# Mutating a nanobody against an ArsR-type protein

The target is an HTH arsR-type domain-containing protein from Bacillota.

Target sequence: MDNKPNKEQIIDIFRQCIPFFNVLADENRQNIIMLLAEEEEGLNVNKITEGISLSRPAISHHLKILKQAGFVGIKKVGTENFYFLTLKSPIEKIKLLMSFIEGTCHFR

Starting nanobody (VHH), numbered sequentially along the chain: EVQLVESGGGLVQAGGSLRLFCAASGFTFSDSHTAWLRQAPGKRREWVALILTDGSTFYADSVKDRFTISRDNAKNTVSLQMNSLKPEDTAIYFCARIDSGGKQLWGQGTQVTVSS

All structures and changes in binding described here are predictions, not measurements.

## 1. Candidate F58I

True or false: compared with the starting nanobody, our first working design, F58I changes predicted binding very little.

Result: False; predicted binding deteriorates sharply. The binder's Phe58, in CDR2, rests against target residues Ile13, Gln16, Cys17, Lys93 and Leu96. With isoleucine, no reliable binding arrangement emerges. A flat aromatic ring probably spans this largely nonpolar patch better than a smaller, branched side chain. Phe58 stays.

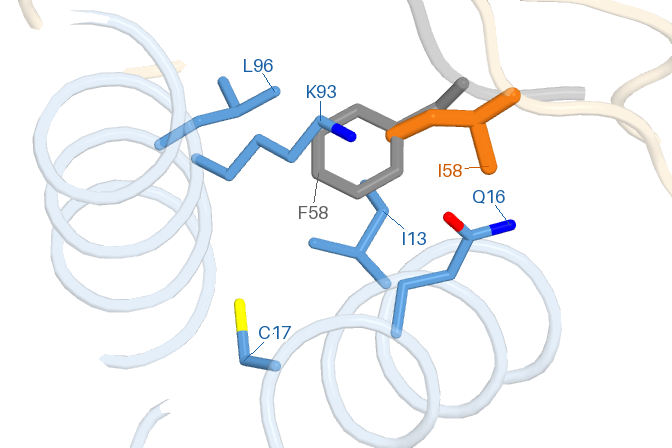
F58I is shown with the old side chain in gray, the new one in orange, and target residues Ile13, Gln16, Cys17, Lys93 and Leu96 in blue. In every panel, a dashed line is a polar contact in that particular model; the discussion ignores those that don't recur across predictions.

## 2. Candidate G102V

Does G102V turn the working design into a better or a worse binder?

Result: A much worse binder is predicted. Gly102, in the binder's CDR3, only grazes the target's Pro5, Ser99 and Phe100, and the valine candidate cannot be placed with confidence. Glycine may allow a backbone shape or close approach that valine prevents. The mutation is dropped.

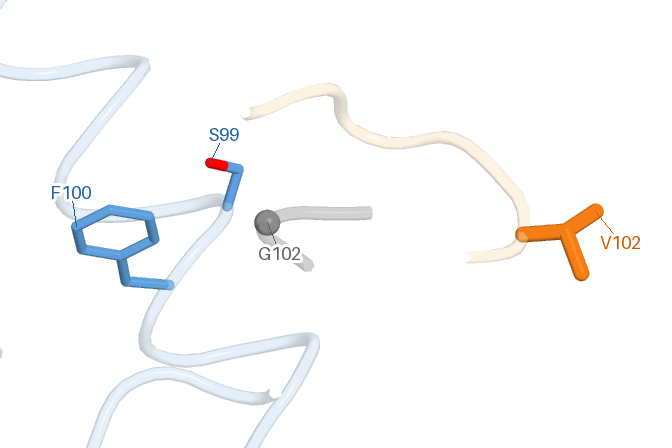
G102V is laid onto the working design's pose, with target residues Ser99 and Phe100.

## 3. Candidate F58W

Could F58W weaken the interaction with the target?

Result: Yes, it is expected to weaken it greatly. Tryptophan keeps this CDR2 position aromatic, yet the fit against the target's Ile13, Gln16, Cys17, Lys93 and Leu96 gives way to an uncertain complex. Together with the isoleucine result, this suggests that size and shape matter as much as hydrophobicity. The binder keeps Phe58.

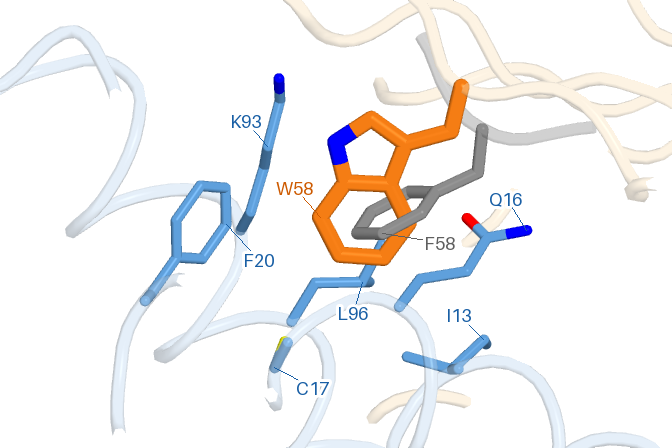
F58W appears with target residues Ile13, Gln16, Cys17, Phe20, Lys93 and Leu96.

## 4. Candidate I98R

What happens to affinity when I98R is introduced into the binder?

Result: Predicted affinity falls steeply. Ile98, in CDR3, lies against the target's Leu96 and Phe100, whereas the arginine candidate has no dependable placement. These hydrophobic neighbors would probably offer little compensation for stripping water from a charged group. Ile98 is retained.

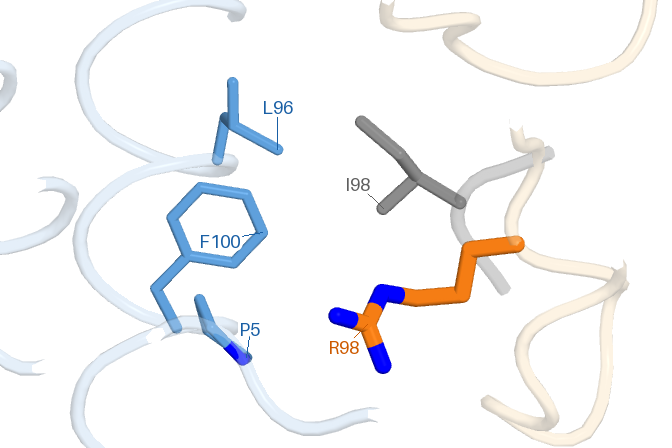
I98R is laid onto the working design's pose, with target residues Pro5, Leu96 and Phe100.

## 5. Candidate K103S

True or false: compared with the working design, K103S makes little difference to predicted binding.

Result: False; computed binding becomes far worse. The binder's Lys103, in CDR3, makes only glancing contact with the target's Asn3, yet serine leaves the whole arrangement in doubt. So marginal a contact does not explain so large a loss. The working design is unchanged.

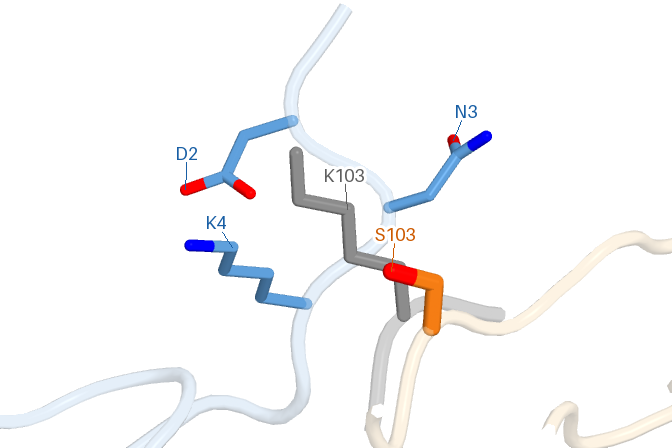
K103S is shown with target residues Asp2, Asn3 and Lys4.

## 6. Candidate D54Y

Would you expect D54Y to make a better or a worse binder?

Result: A better binder is predicted, and D54Y enters the working design. Asp54, in CDR2, touches the target's Lys88. Tyrosine keeps that contact, reaches the target's Ser89 and adds a backbone hydrogen bond with its Glu92.

Other binder residues also engage Glu92: His33 through packing, Thr53 through a backbone hydrogen bond, and Ser56 through a hydrogen bond. Removing a negative charge may let the loop settle closer to this glutamate, while the ring supplies more packing surface.

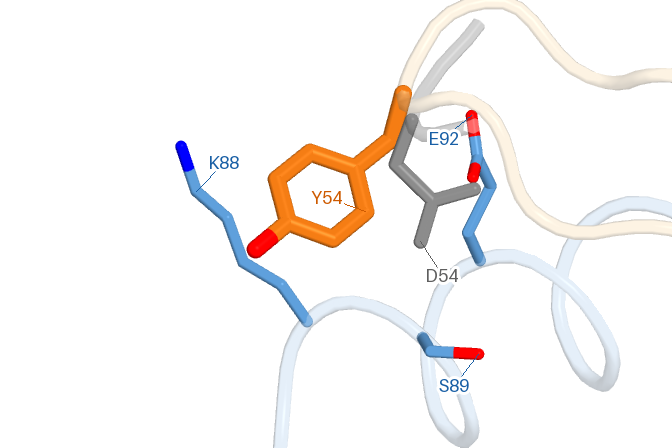
D54Y appears with target residues Lys88, Ser89 and Glu92.

## 7. Candidate S100M

Could S100M loosen the working design's hold on the target?

Result: Yes, the modelled interaction weakens. The binder's Ser100, in CDR3, scarcely reaches the target's Ser99, and methionine does no more. The contacts do not account for the decline, although leaving a larger hydrophobic side chain without a partner may carry a cost. Ser100 stays.

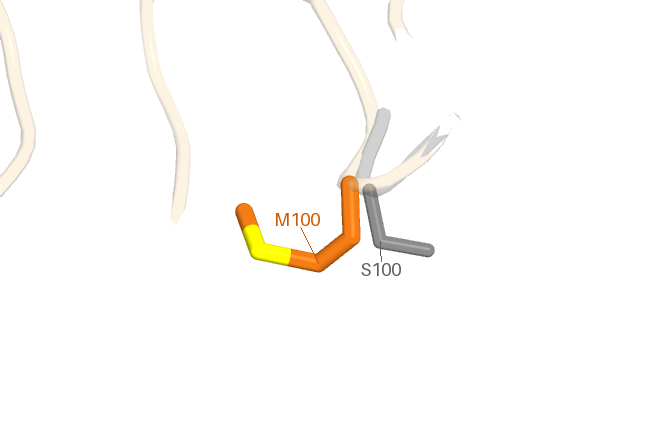
S100M is shown with no target residue close enough to draw.

## 8. Candidate S56N

How does affinity respond when S56N is introduced?

Result: Computed affinity drops sharply. Ser56, in CDR2, hydrogen-bonds to the target's Ser89 and Glu92 and sits against its Ser89 and Lys93. Asparagine yields no trustworthy complex. Although also polar, its longer amide probably cannot reproduce the geometry of the small hydroxyl. The mutation is set aside.

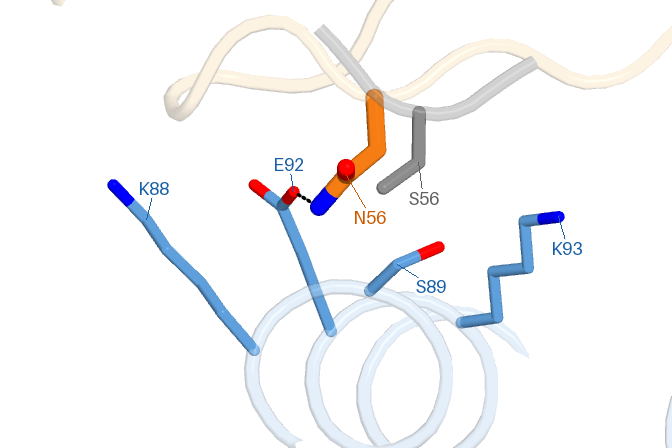
S56N appears with target residues Lys88, Ser89, Glu92 and Lys93.

## 9. Candidate T57L

True or false: T57L leaves the working design's predicted binding about the same.

Result: False; predicted binding improves, and T57L is carried forward alongside D54Y. Threonine and leucine at this CDR2 position make the same backbone hydrogen bond with the target's Lys93, so the contacts leave the gain unexplained. One possibility is that leucine, which branches farther from the backbone, better suits the local conformation.

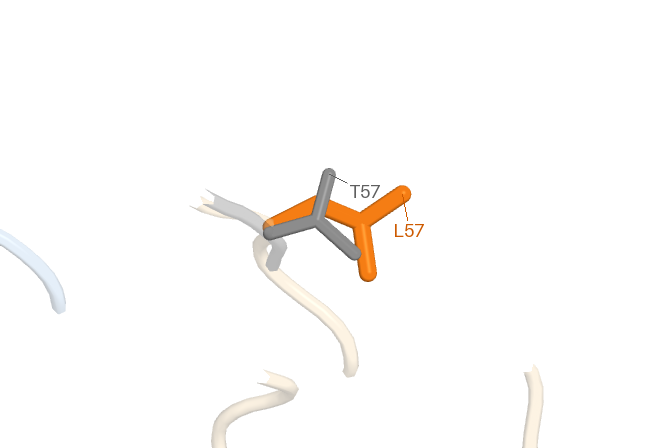
T57L is shown without target residues, as none lies near enough.

## 10. Candidate Y54W

Is the nanobody a better or a worse binder with Y54W?

Result: A far worse binder, by prediction. Tyr54, in CDR2, nestles against the target's Lys88, Ser89 and Glu92 and has a backbone hydrogen bond with that glutamate. With tryptophan, the binding arrangement becomes uncertain. Its fused rings may be too bulky here, and it also lacks tyrosine's hydroxyl. Tyr54 remains.

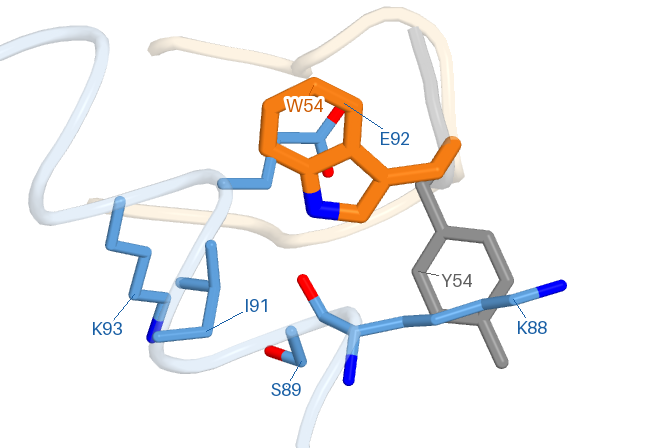
Y54W is laid onto the working design's pose, with target residues Lys88, Ser89, Ile91, Glu92 and Lys93.

## 11. Candidate I98F

Might I98F weaken the interaction with the target?

Result: Yes, a large loss is predicted. The binder's Ile98 now leans on the target's Phe100, and the phenylalanine candidate cannot be positioned reliably. Since both arginine and phenylalanine fare badly, charge is unlikely to be the whole story: this CDR3 site seems to need a compact hydrophobic side chain. Isoleucine is kept.

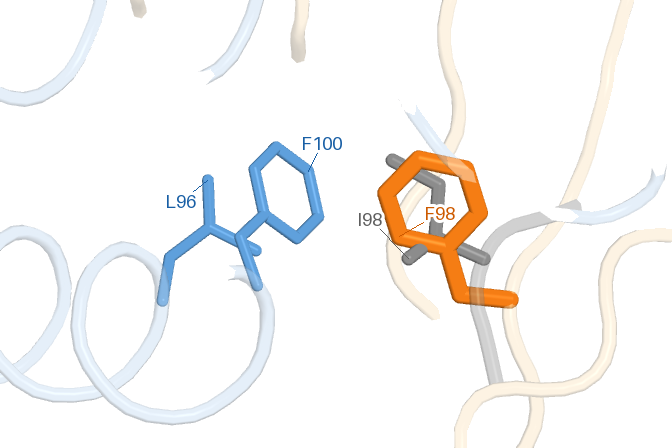
I98F appears with target residues Leu96 and Phe100.

## 12. Candidate L57I

What does L57I do to affinity for the target?

Result: Modelled affinity falls. The backbone hydrogen bond with the target's Lys93 persists, so the contacts offer no explanation. Isoleucine and threonine both branch at the beta carbon, next to the backbone, and both trail leucine, which suggests that this CDR2 position disfavors such branching. The binder keeps Leu57.

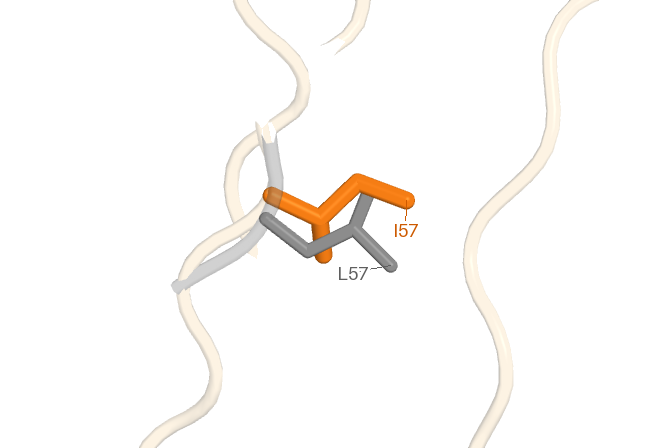
L57I is shown with no target residue within drawing distance.

## 13. Candidate F58I

True or false: in a working design that now carries D54Y/T57L, F58I changes predicted binding very little.

Result: False; predicted binding again deteriorates greatly. Isoleucine still meets the target's Ile13, Gln16 and Lys93 but loses the ring's contacts with Cys17 and Leu96.

The binder's framework residue Trp47 gains contact with the target's Phe100 but gives up its hydrogen bond to the target's Asp12, and the binder's Ser56 no longer rests on the target's Lys93. The ring therefore appears both to fill its own site and to help align the surrounding interface. Phe58 stays.

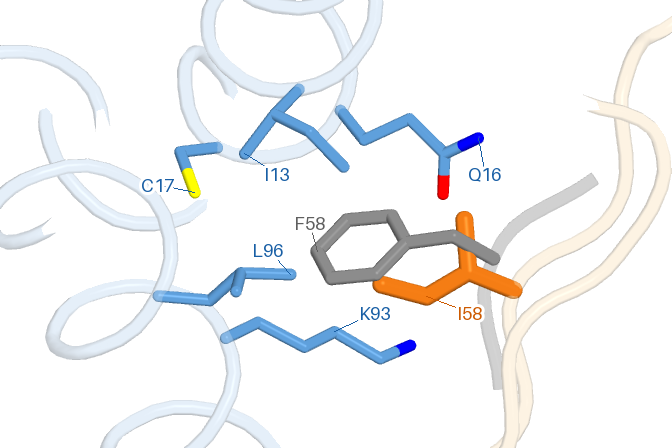
F58I appears with target residues Ile13, Gln16, Cys17, Lys93 and Leu96.

## 14. Candidate S56V

Can you judge whether S56V makes a better or a worse binder?

Result: A much worse binder is expected. The binder's Ser56 hydrogen-bonds to the target's Ser89 and Glu92 and touches its Lys93; valine gives no convincing complex. Valine has no hydroxyl and, like asparagine, is larger than serine, so this CDR2 site probably requires both small size and hydrogen bonding. Serine is retained.

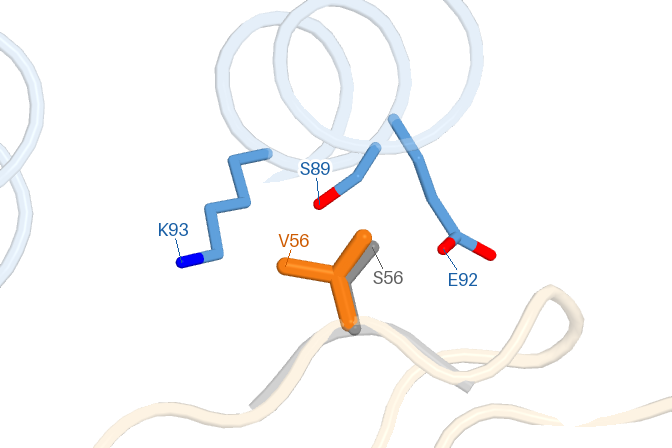
S56V is laid onto the working design's pose, with target residues Ser89, Glu92 and Lys93.

## 15. Candidate K103N

Could K103N weaken the interaction with the target?

Result: Unlikely; it is predicted to strengthen it, and K103N joins the working design. By this stage Lys103, in CDR3, lies against the target's Asn3 and Lys4. Asparagine keeps the Lys4 contact and adds a hydrogen bond to it, while the binder's Leu105 picks up contact with Asn3.

The amide may have a reach that suits the target's N-terminal loop. Serine may be too short, although it was tried in an earlier working design.

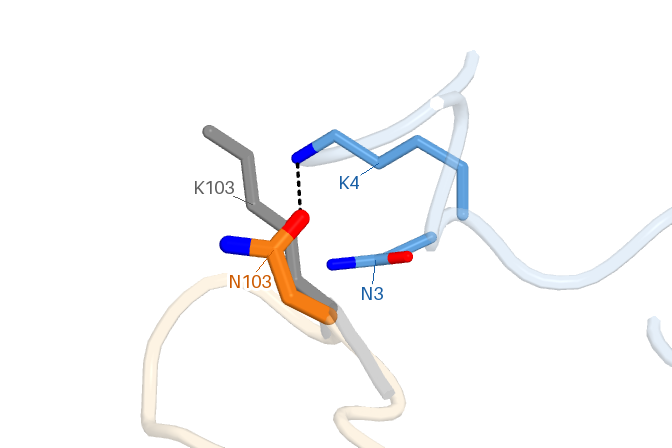
K103N is shown with target residues Asn3 and Lys4.

## 16. Candidate Y59P

What happens to affinity when the binder receives Y59P?

Result: Predicted affinity falls steeply. Tyr59, in CDR2, has a backbone hydrogen bond with the target's Gln16, and the proline candidate has no reliable placement. Proline lacks a backbone amide hydrogen and restricts the chain, so it may disturb that bond or shift the binder's neighboring Phe58. The mutation is dropped.

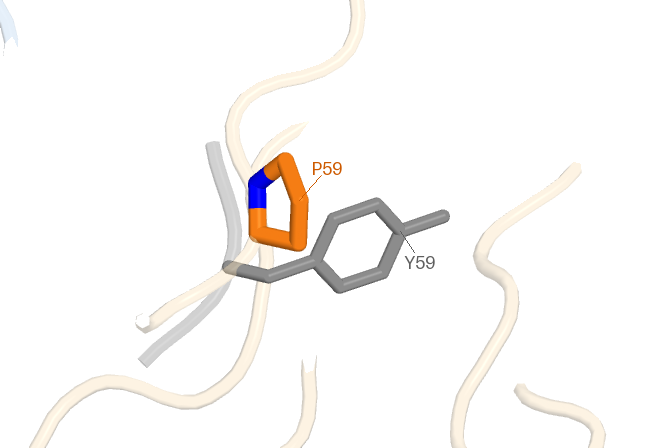
Y59P is shown with no target residue near enough to include.

## The resulting design and what the target favors

The best design overall carries D54Y/T57L/K103N. It is predicted to bind far better than the starting nanobody, and its interface is modelled with confidence.

Final sequence: EVQLVESGGGLVQAGGSLRLFCAASGFTFSDSHTAWLRQAPGKRREWVALILTYGSLFYADSVKDRFTISRDNAKNTVSLQMNSLKPEDTAIYFCARIDSGGNQLWGQGTQVTVSS

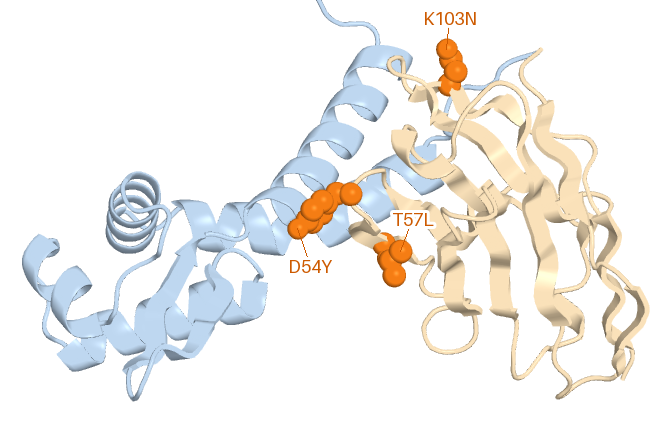
The final complex shows the target in pale blue and the binder in pale orange, with the D54Y/T57L/K103N side chains as orange spheres.

The predictions favor a closely fitted hydrophobic center. The binder's Phe58 bridges the target helices bearing Ile13 and Leu96, supported by binder residues Trp47 and Leu52, while the binder's Leu50 and compact Ile98 meet the target's Phe100.

Around this center, they favor tyrosine at binder position 54 and a small hydroxyl at 56, within a hydrogen-bond network on the target's Glu92. Leucine is preferred at binder position 57, and asparagine at 103 beside the target's Lys4. The binder's Gln104 hydrogen-bonds to the target's Asn3 and Gln9, and framework Arg44 forms a salt bridge with the target's Glu8, though no mutation tests either position.

In the binder, the predictions argue against isoleucine or tryptophan at 58, larger side chains at 56, 98 and 102, tryptophan at 54, beta-branching at 57, proline at 59, methionine at 100 and serine at 103. At the closely packed sites, they favor matching size and shape as well as chemistry.